The starting design is an antibody Fv modelled against the helices and neighbouring strands of an ArnR1-like winged helix-turn-helix domain-containing protein from Acidilobus.

Target sequence: MEQVLSRSPPRSRLKIYYDVLKSIADENGRARFSHVLSSANLPYDRFIMYLSELEEKGFIIEERGNDGNYLVLTEKGMNFYRELRRMDYFLRGFGLSL

Starting design: VH: QVQLQESGPGLVKPSETLSLTCTVSGFSVSDYLLHWVRQAPGKGLEWLGVIFPGGGTSYNTPFTSRLTISVDTSKNQFSLKLSSVTAADTAVYYCARPDSRELEHWGQGTLVTVSS VL: EIVLTQSPDFQSVTPKEKVTITCRASQSVRNFLHWYQQKPDQSPKLLIKHASILESGIPSRFSGSGSGTDFTLTINSLEAEDAATYYCQQILQLPLTFGQGTKLEIK

Folding the sequences together gives this model.
Amino acid sequence: MEQVLSRSPPRSRLKIYYDVLKSIADENGRARFSHVLSSANLPYDRFIMYLSELEEKGFIIEERGNDGNYLVLTEKGMNFYRELRRMDYFLRGFGLSL
Amino acid sequence: QVQLQESGPGLVKPSETLSLTCTVSGFSVSDYLLHWVRQAPGKGLEWLGVIFPGGGTSYNTPFTSRLTISVDTSKNQFSLKLSSVTAADTAVYYCARPDSRELEHWGQGTLVTVSS
Amino acid sequence: EIVLTQSPDFQSVTPKEKVTITCRASQSVRNFLHWYQQKPDQSPKLLIKHASILESGIPSRFSGSGSGTDFTLTINSLEAEDAATYYCQQILQLPLTFGQGTKLEIK
């Protein structure tokens, strides 16, 4: 297994949450597990832990579709994502970011 | 109508390479994590490995030097190669696909016997 | 690697009685534990996901409980068709691992 090389500082928990939520939001709030895993740019074990945390907070649920299960943003999850997006935009005005 | 079907030789000689193909329908191999699991006669289930969309793989520790899992998107197939086989590799081999994380869809299984 | 140890390895049971099968993990798997049923010459079939969620189409006599390291599969009133081997599986981390299996037979 190829080691993940440090090309930038490790992401904070909040940034990882934002990136995961964003990957689902970009798919109109409903995305395949494999898509979200790929987009999160995390090892499997770490992705499972962060996904579990977001599910426990009520931000993400699983929904059965015809061809497999989807990860879906709840109303609470979408609201949280939008506030993080506003925060990220605000921070960028000061040369910062999430 | 998600379906998976294993195919390949039922008999492989010791020291040679075991090669199996899983042909799928009802989904694209590029959209899901795809797993191989085996079961020696009268024994339990043993997870062999997974291939991710994009081609990355993860293999169970005893198999890291001998196992290759790959995908052929043009044929909508994925495959297993296990090198340097011995009698201990005699098993029913299953391909499997999750709905997300749990293995919901399994092939019928194919017995591979390693024998002179 | 997370080792899953099932108990018992084998159980001969009377129809209509309650059956309990346990699975113990070598470290916490939280609720990332699944149960499968496998009848002779068949592929495994998912019964319970995330320790306690019954898969669609599975009879309600099956239930699961536990979290962390200790998990239980329960069959409330055993039917003859439930004679099979049962496996737990963790999906928290790679490599994914199965328990060694519990074979149920009907007396």

With each chain numbered sequentially, VH Leu33 and Phe52 cover target Leu37 and Tyr44, while VH Arg101 pairs with target Glu55 and Glu62. CDR-L3 lies along target Tyr44 and Asp45. All structures and outcomes here are computed, not measured.

## Mutant 1

Q: Does VL F32L + VL L92I outperform the starting design?

A: Yes, in the prediction, and it becomes the running best. VL Phe32 rested against target Ile48 and Ser52; leucine only grazes Ile48. VL residues 30 and 92 both leave target Met49. These thinner contacts do not explain the gain.

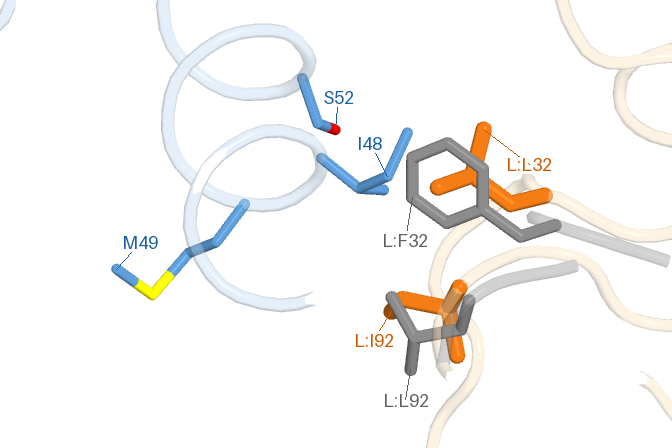
VL L92I + VL F32L, with old side chains gray, new ones orange, and target Ile48, Met49 and Ser52 blue. These views use one predicted model apiece and draw its polar contacts as dashes; the text counts only contacts that most of the models share.

## Mutant 2

Q: What happens to affinity with VH D31E + VH S100K?

A: Predicted affinity falls sharply. VH Asp31 paired with target Arg32, and VH Ser100 hydrogen-bonded to target Glu62. Longer side chains may fit poorly, but the mutant cannot be placed reliably.

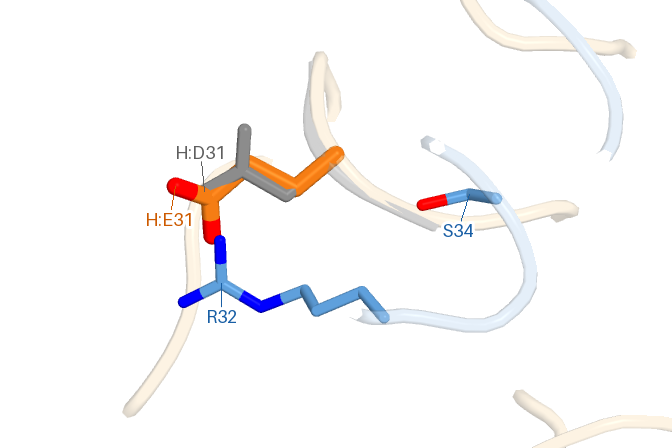
VH D31E near target Arg32 and Ser34, overlaid on the earlier pose.

## Mutant 3

Q: Does VH P98Q + VL I92L hold the target more tightly?

A: Seemingly yes; its modelled grip tightens, and both swaps carry forward. In CDR-H3, proline made no lasting contact, whereas glutamine's amide hydrogen-bonds to target Tyr44. The restored VL Leu92 brushes the same residues as isoleucine. The new bond plausibly helps, although VH Asp99 loses its salt bridge to target Arg64.

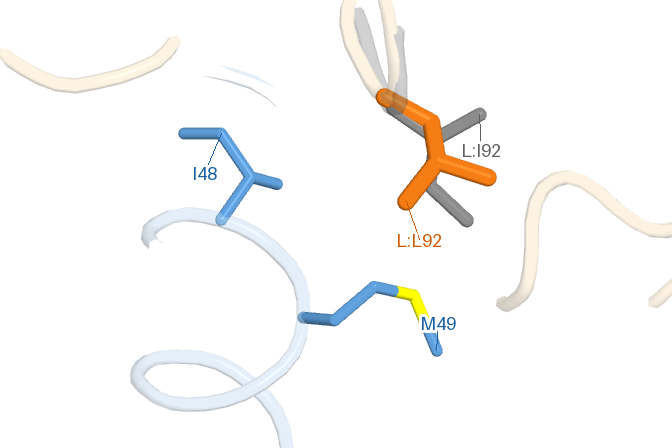
VL I92L near target Ile48 and Met49.

## Mutant 4

Q: Does VH Y32L + VH L33I + VH R101N + VL L94H outperform the running best?

A: No, it is predicted to underperform badly. The original residues touched target Arg32, Tyr44, Glu55 and Glu62, among others. Asparagine lacks arginine's reach and charge, but without a dependable structure no single swap can be blamed.

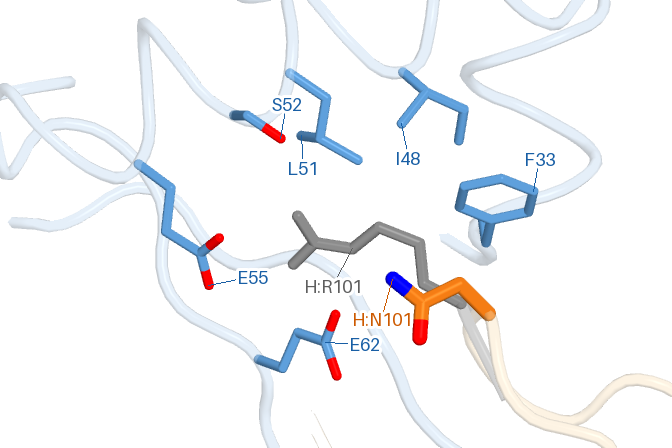
VH R101N near target Phe33, Glu55 and Glu62, overlaid on the earlier pose.

## Mutant 5

Q: What does VH F52V + VL Q93L do to affinity?

A: Computed affinity falls. In CDR-H2, phenylalanine covered target Leu37 and Tyr44, while valine keeps no stable contact. VL residue 93 still meets target Asp45, so the missing ring is the likelier cause.

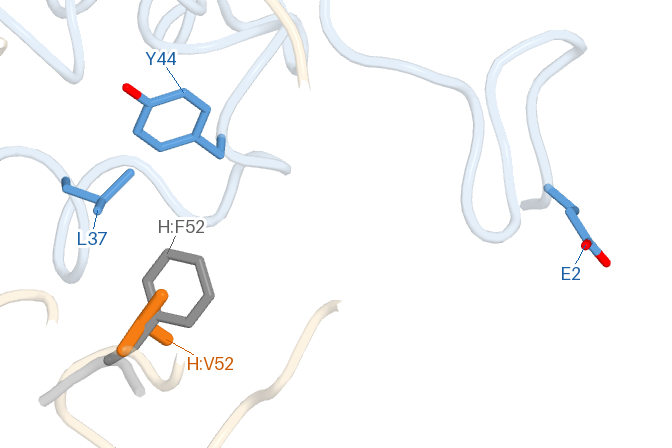
VH F52V near target Leu37 and Tyr44.

## Mutant 6

Q: Does VH S100T + VH E102Y tighten the grip?

A: Seemingly not; the predicted grip stays similar, and neither swap is kept. Threonine retains serine's hydrogen bond to target Glu62. Tyrosine removes a negative charge beside that glutamate and bonds to it and target Asn69. This attractive chemistry brings no evident gain.

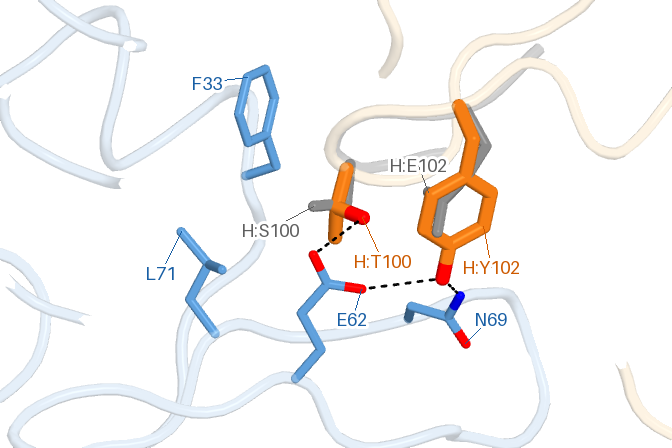
VH S100T + VH E102Y near target Phe33, Glu62 and Asn69.

## Mutant 7

Q: Does VH Y32R + VH R101Y + VL R30G + VL H50Y beat the running best?

A: No, it underperforms in the model. Salt bridges from VH Arg101 to target Glu55 and Glu62 disappear, as does that from VL Arg30 to target Glu56. VH Arg32 also puts positive charge beside target Arg32. Hydrogen bonds from the new tyrosines apparently cannot compensate.

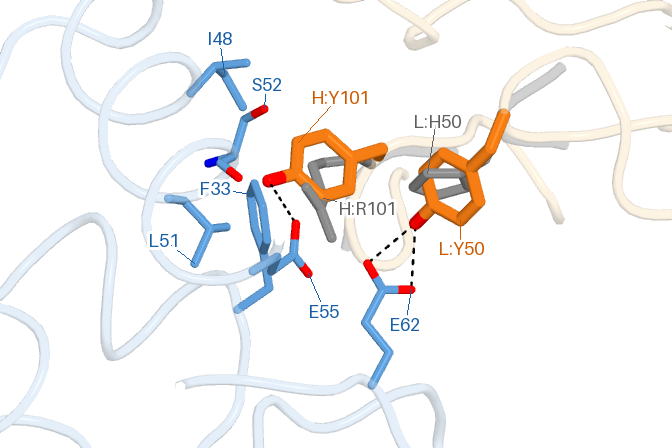
VH R101Y + VL H50Y near target Ile48, Glu55 and Glu62.

## Mutant 8

Q: How does affinity respond to VL Q93Y + VL L94N?

A: It is predicted to fall. VL Leu94 lay against target Tyr44 and bonded through its backbone to target Asp45; polar asparagine does neither. VL residue 93 still touches Asp45, which points toward the lost leucine.

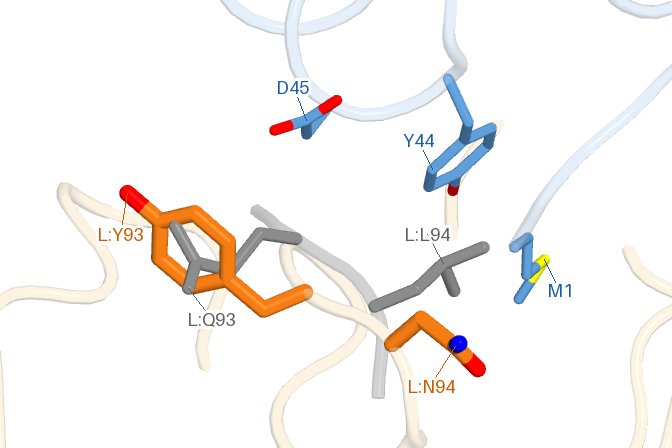
VL L94N + VL Q93Y near target Tyr44 and Asp45.

## Mutant 9

Q: Does VH T57I + VH S100W hold on more tightly?

A: Seemingly not; its computed grip loosens greatly. VH residue 57 stays off the interface. Tryptophan reaches target Leu51 and Leu71 but forfeits serine's bond to Glu62, while VH Tyr32 and Arg97 lose contacts. Its bulk may displace the surrounding loops.

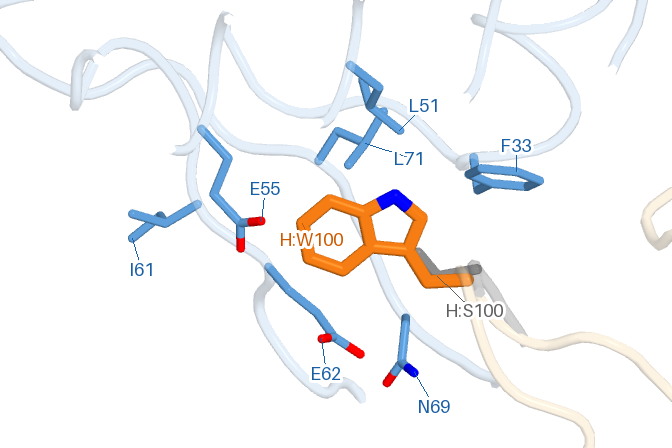
VH S100W near target Phe33, Leu51, Glu62 and Leu71.

## Mutant 10

Q: Does VH P53T + VH R101H outperform the running best?

A: No, predicted performance is on par, so neither swap stays. VH residue 53 still skims target Ser34. Histidine loses arginine's salt bridges but stays against target Ile48 and Leu51 and hydrogen-bonds to Glu55. A new bridge from VL Lys49 to target Glu62 may compensate.

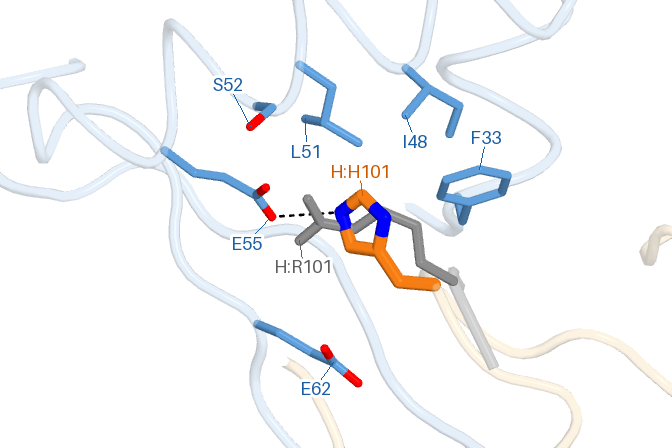
VH R101H near target Ile48, Leu51, Glu55 and Glu62.

## Mutant 11

Q: What happens to affinity with VH Y32N + VL R30K?

A: Modelled affinity holds steady, and the running best stands. Lysine preserves the salt bridge to target Glu56. Asparagine gives up tyrosine's packing against target Arg32 and its bond to the Asp67 backbone, suggesting that this ring is dispensable.

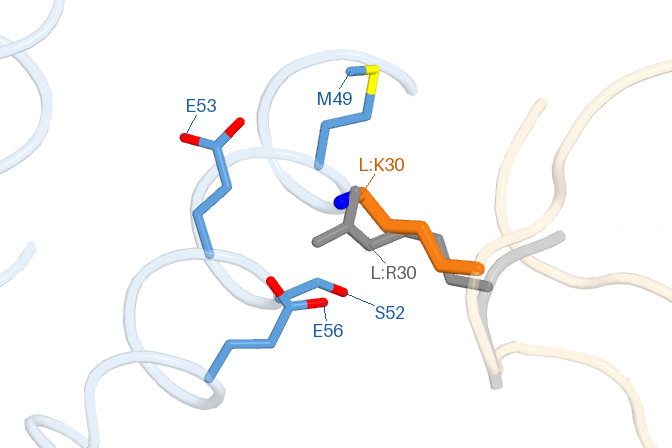
VL R30K near target Ser52 and Glu56.

## Mutant 12

Q: Does VH Y32N + VH D99S + VH S100A + VL L92F grip more tightly?

A: Seemingly yes; predicted binding improves, and all four swaps carry forward. VH Asn32 hydrogen-bonds to target Arg32, and VH Ser99 to the backbone of target Asn69, a residue aspartate only grazed. VH Ala100 loses serine's bond but nestles against target Phe33, Glu62 and Asn69. VL Phe92 firms up contact with target Ile48. Closer fit may explain the gain, though no swap is isolated.

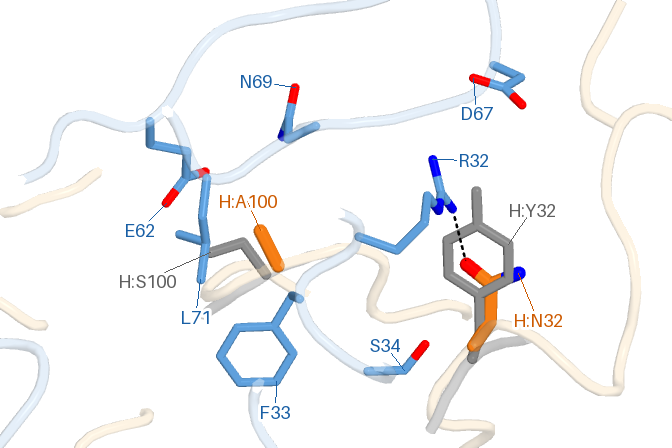
VH S100A + VH Y32N near target Arg32, Phe33, Glu62 and Asn69.

## Mutant 13

Q: Does VH R101M + VL I91G surpass the running best?

A: No, it is expected to underperform. Methionine keeps arginine's hydrophobic contacts but cannot pair with target Glu55 and Glu62. VL residue 91 also loses its backbone bond to target Tyr44, perhaps through glycine's flexibility. Either loss could matter.

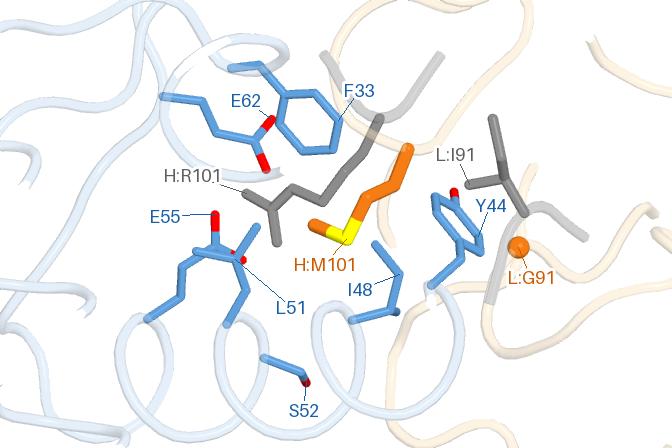
VH R101M + VL I91G near target Tyr44, Glu55 and Glu62.

## Mutant 14

Q: What does VH F52Y + VH S99A do to affinity?

A: Predicted affinity falls. Tyrosine covers target Leu37 and Tyr44 as phenylalanine did. Alanine, however, loses serine's bond to the target Asn69 backbone, and VH Asn32 loses its bond to target Arg32. Serine's missing hydroxyl is a plausible cause.

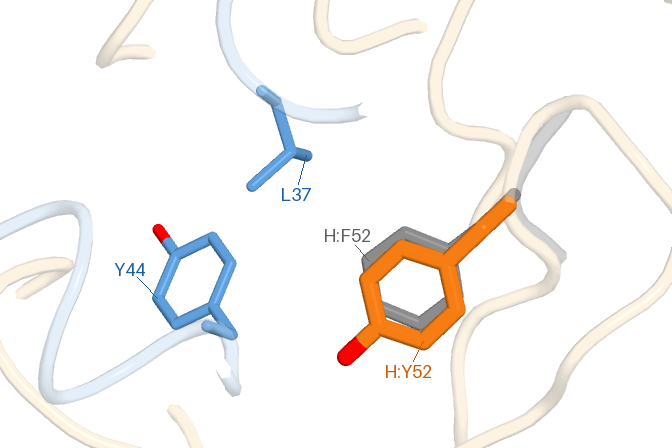
VH F52Y near target Leu37 and Tyr44.

## Mutant 15

Q: Does VH F52Y + VH Q98L + VL I91W + VL F92L strengthen the hold?

A: Seemingly not; the modelled hold weakens greatly, and no trustworthy arrangement emerges. VH Phe52, VH Gln98 and VL Ile91 all engaged target Tyr44, while VL Phe92 met target Ile48. Removing an amide and adding bulk may disrupt this cluster.

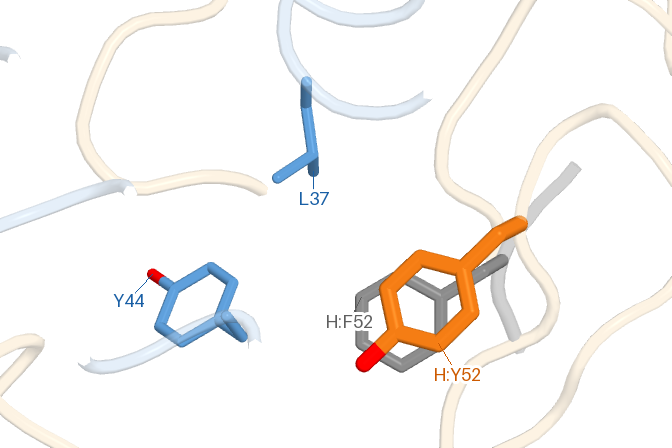
VH F52Y near target Leu37 and Tyr44, overlaid on the earlier pose.

## Mutant 16

Q: Does VH D31L + VL L94F outperform the running best?

A: No, its predicted binding is far weaker. VL Phe94 still meets target Tyr44 but loses the backbone bond to Asp45. VH Leu31 keeps its backbone bond to target Ser34 yet puts an oily group against target Arg32, which loses its bond to VH Asn32. Either site could be responsible.

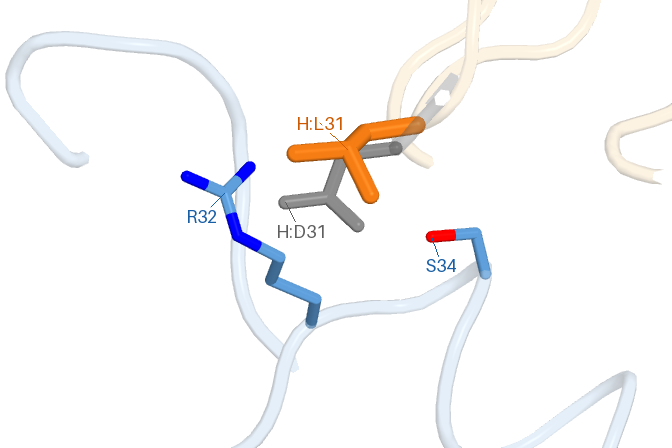
VH D31L near target Arg32 and Ser34.

## The design and its target

The overall best is mutant 12, predicted to bind far better than the start, with a confidently modelled interface. Relative to the start, it carries VH Y32N + P98Q + D99S + S100A and VL F32L + L92F.

Final design: VH: QVQLQESGPGLVKPSETLSLTCTVSGFSVSDNLLHWVRQAPGKGLEWLGVIFPGGGTSYNTPFTSRLTISVDTSKNQFSLKLSSVTAADTAVYYCARQSARELEHWGQGTLVTVSS VL: EIVLTQSPDFQSVTPKEKVTITCRASQSVRNLLHWYQQKPDQSPKLLIKHASILESGIPSRFSGSGSGTDFTLTINSLEAEDAATYYCQQIFQLPLTFGQGTKLEIK

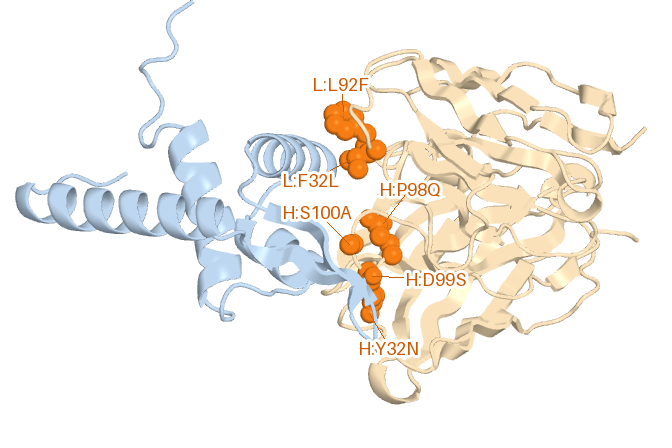
The final complex, with the target pale blue, the binder pale orange and changed side chains as orange spheres.

Because swaps come in groups, preferences at single positions remain inferences. The predictions favor surrounding target Tyr44 with hydrophobic VH Leu33, VH Phe52 and VL Leu94, plus hydrogen bonds from VH Gln98 and the VL Ile91 backbone. Nearby, VL Phe92 covers target Ile48.

Toward target Glu55 and Glu62, they favor a VH residue 101 that both packs and makes polar bonds: arginine, or histidine in one setting. A positive VL residue 30 suits target Glu56. Small VH Ser99 and Ala100 fit around target Asn69, and polar VH Asp31 and Asn32 suit the area around target Arg32.

They disfavor combinations that put lysine or tryptophan at VH 100, shrink VH Phe52, strip polar bonding from VH 99 or 101, or replace VH Asp31, VL Ile91 or VL Leu94. Extra contacts alone do not ensure better predicted binding.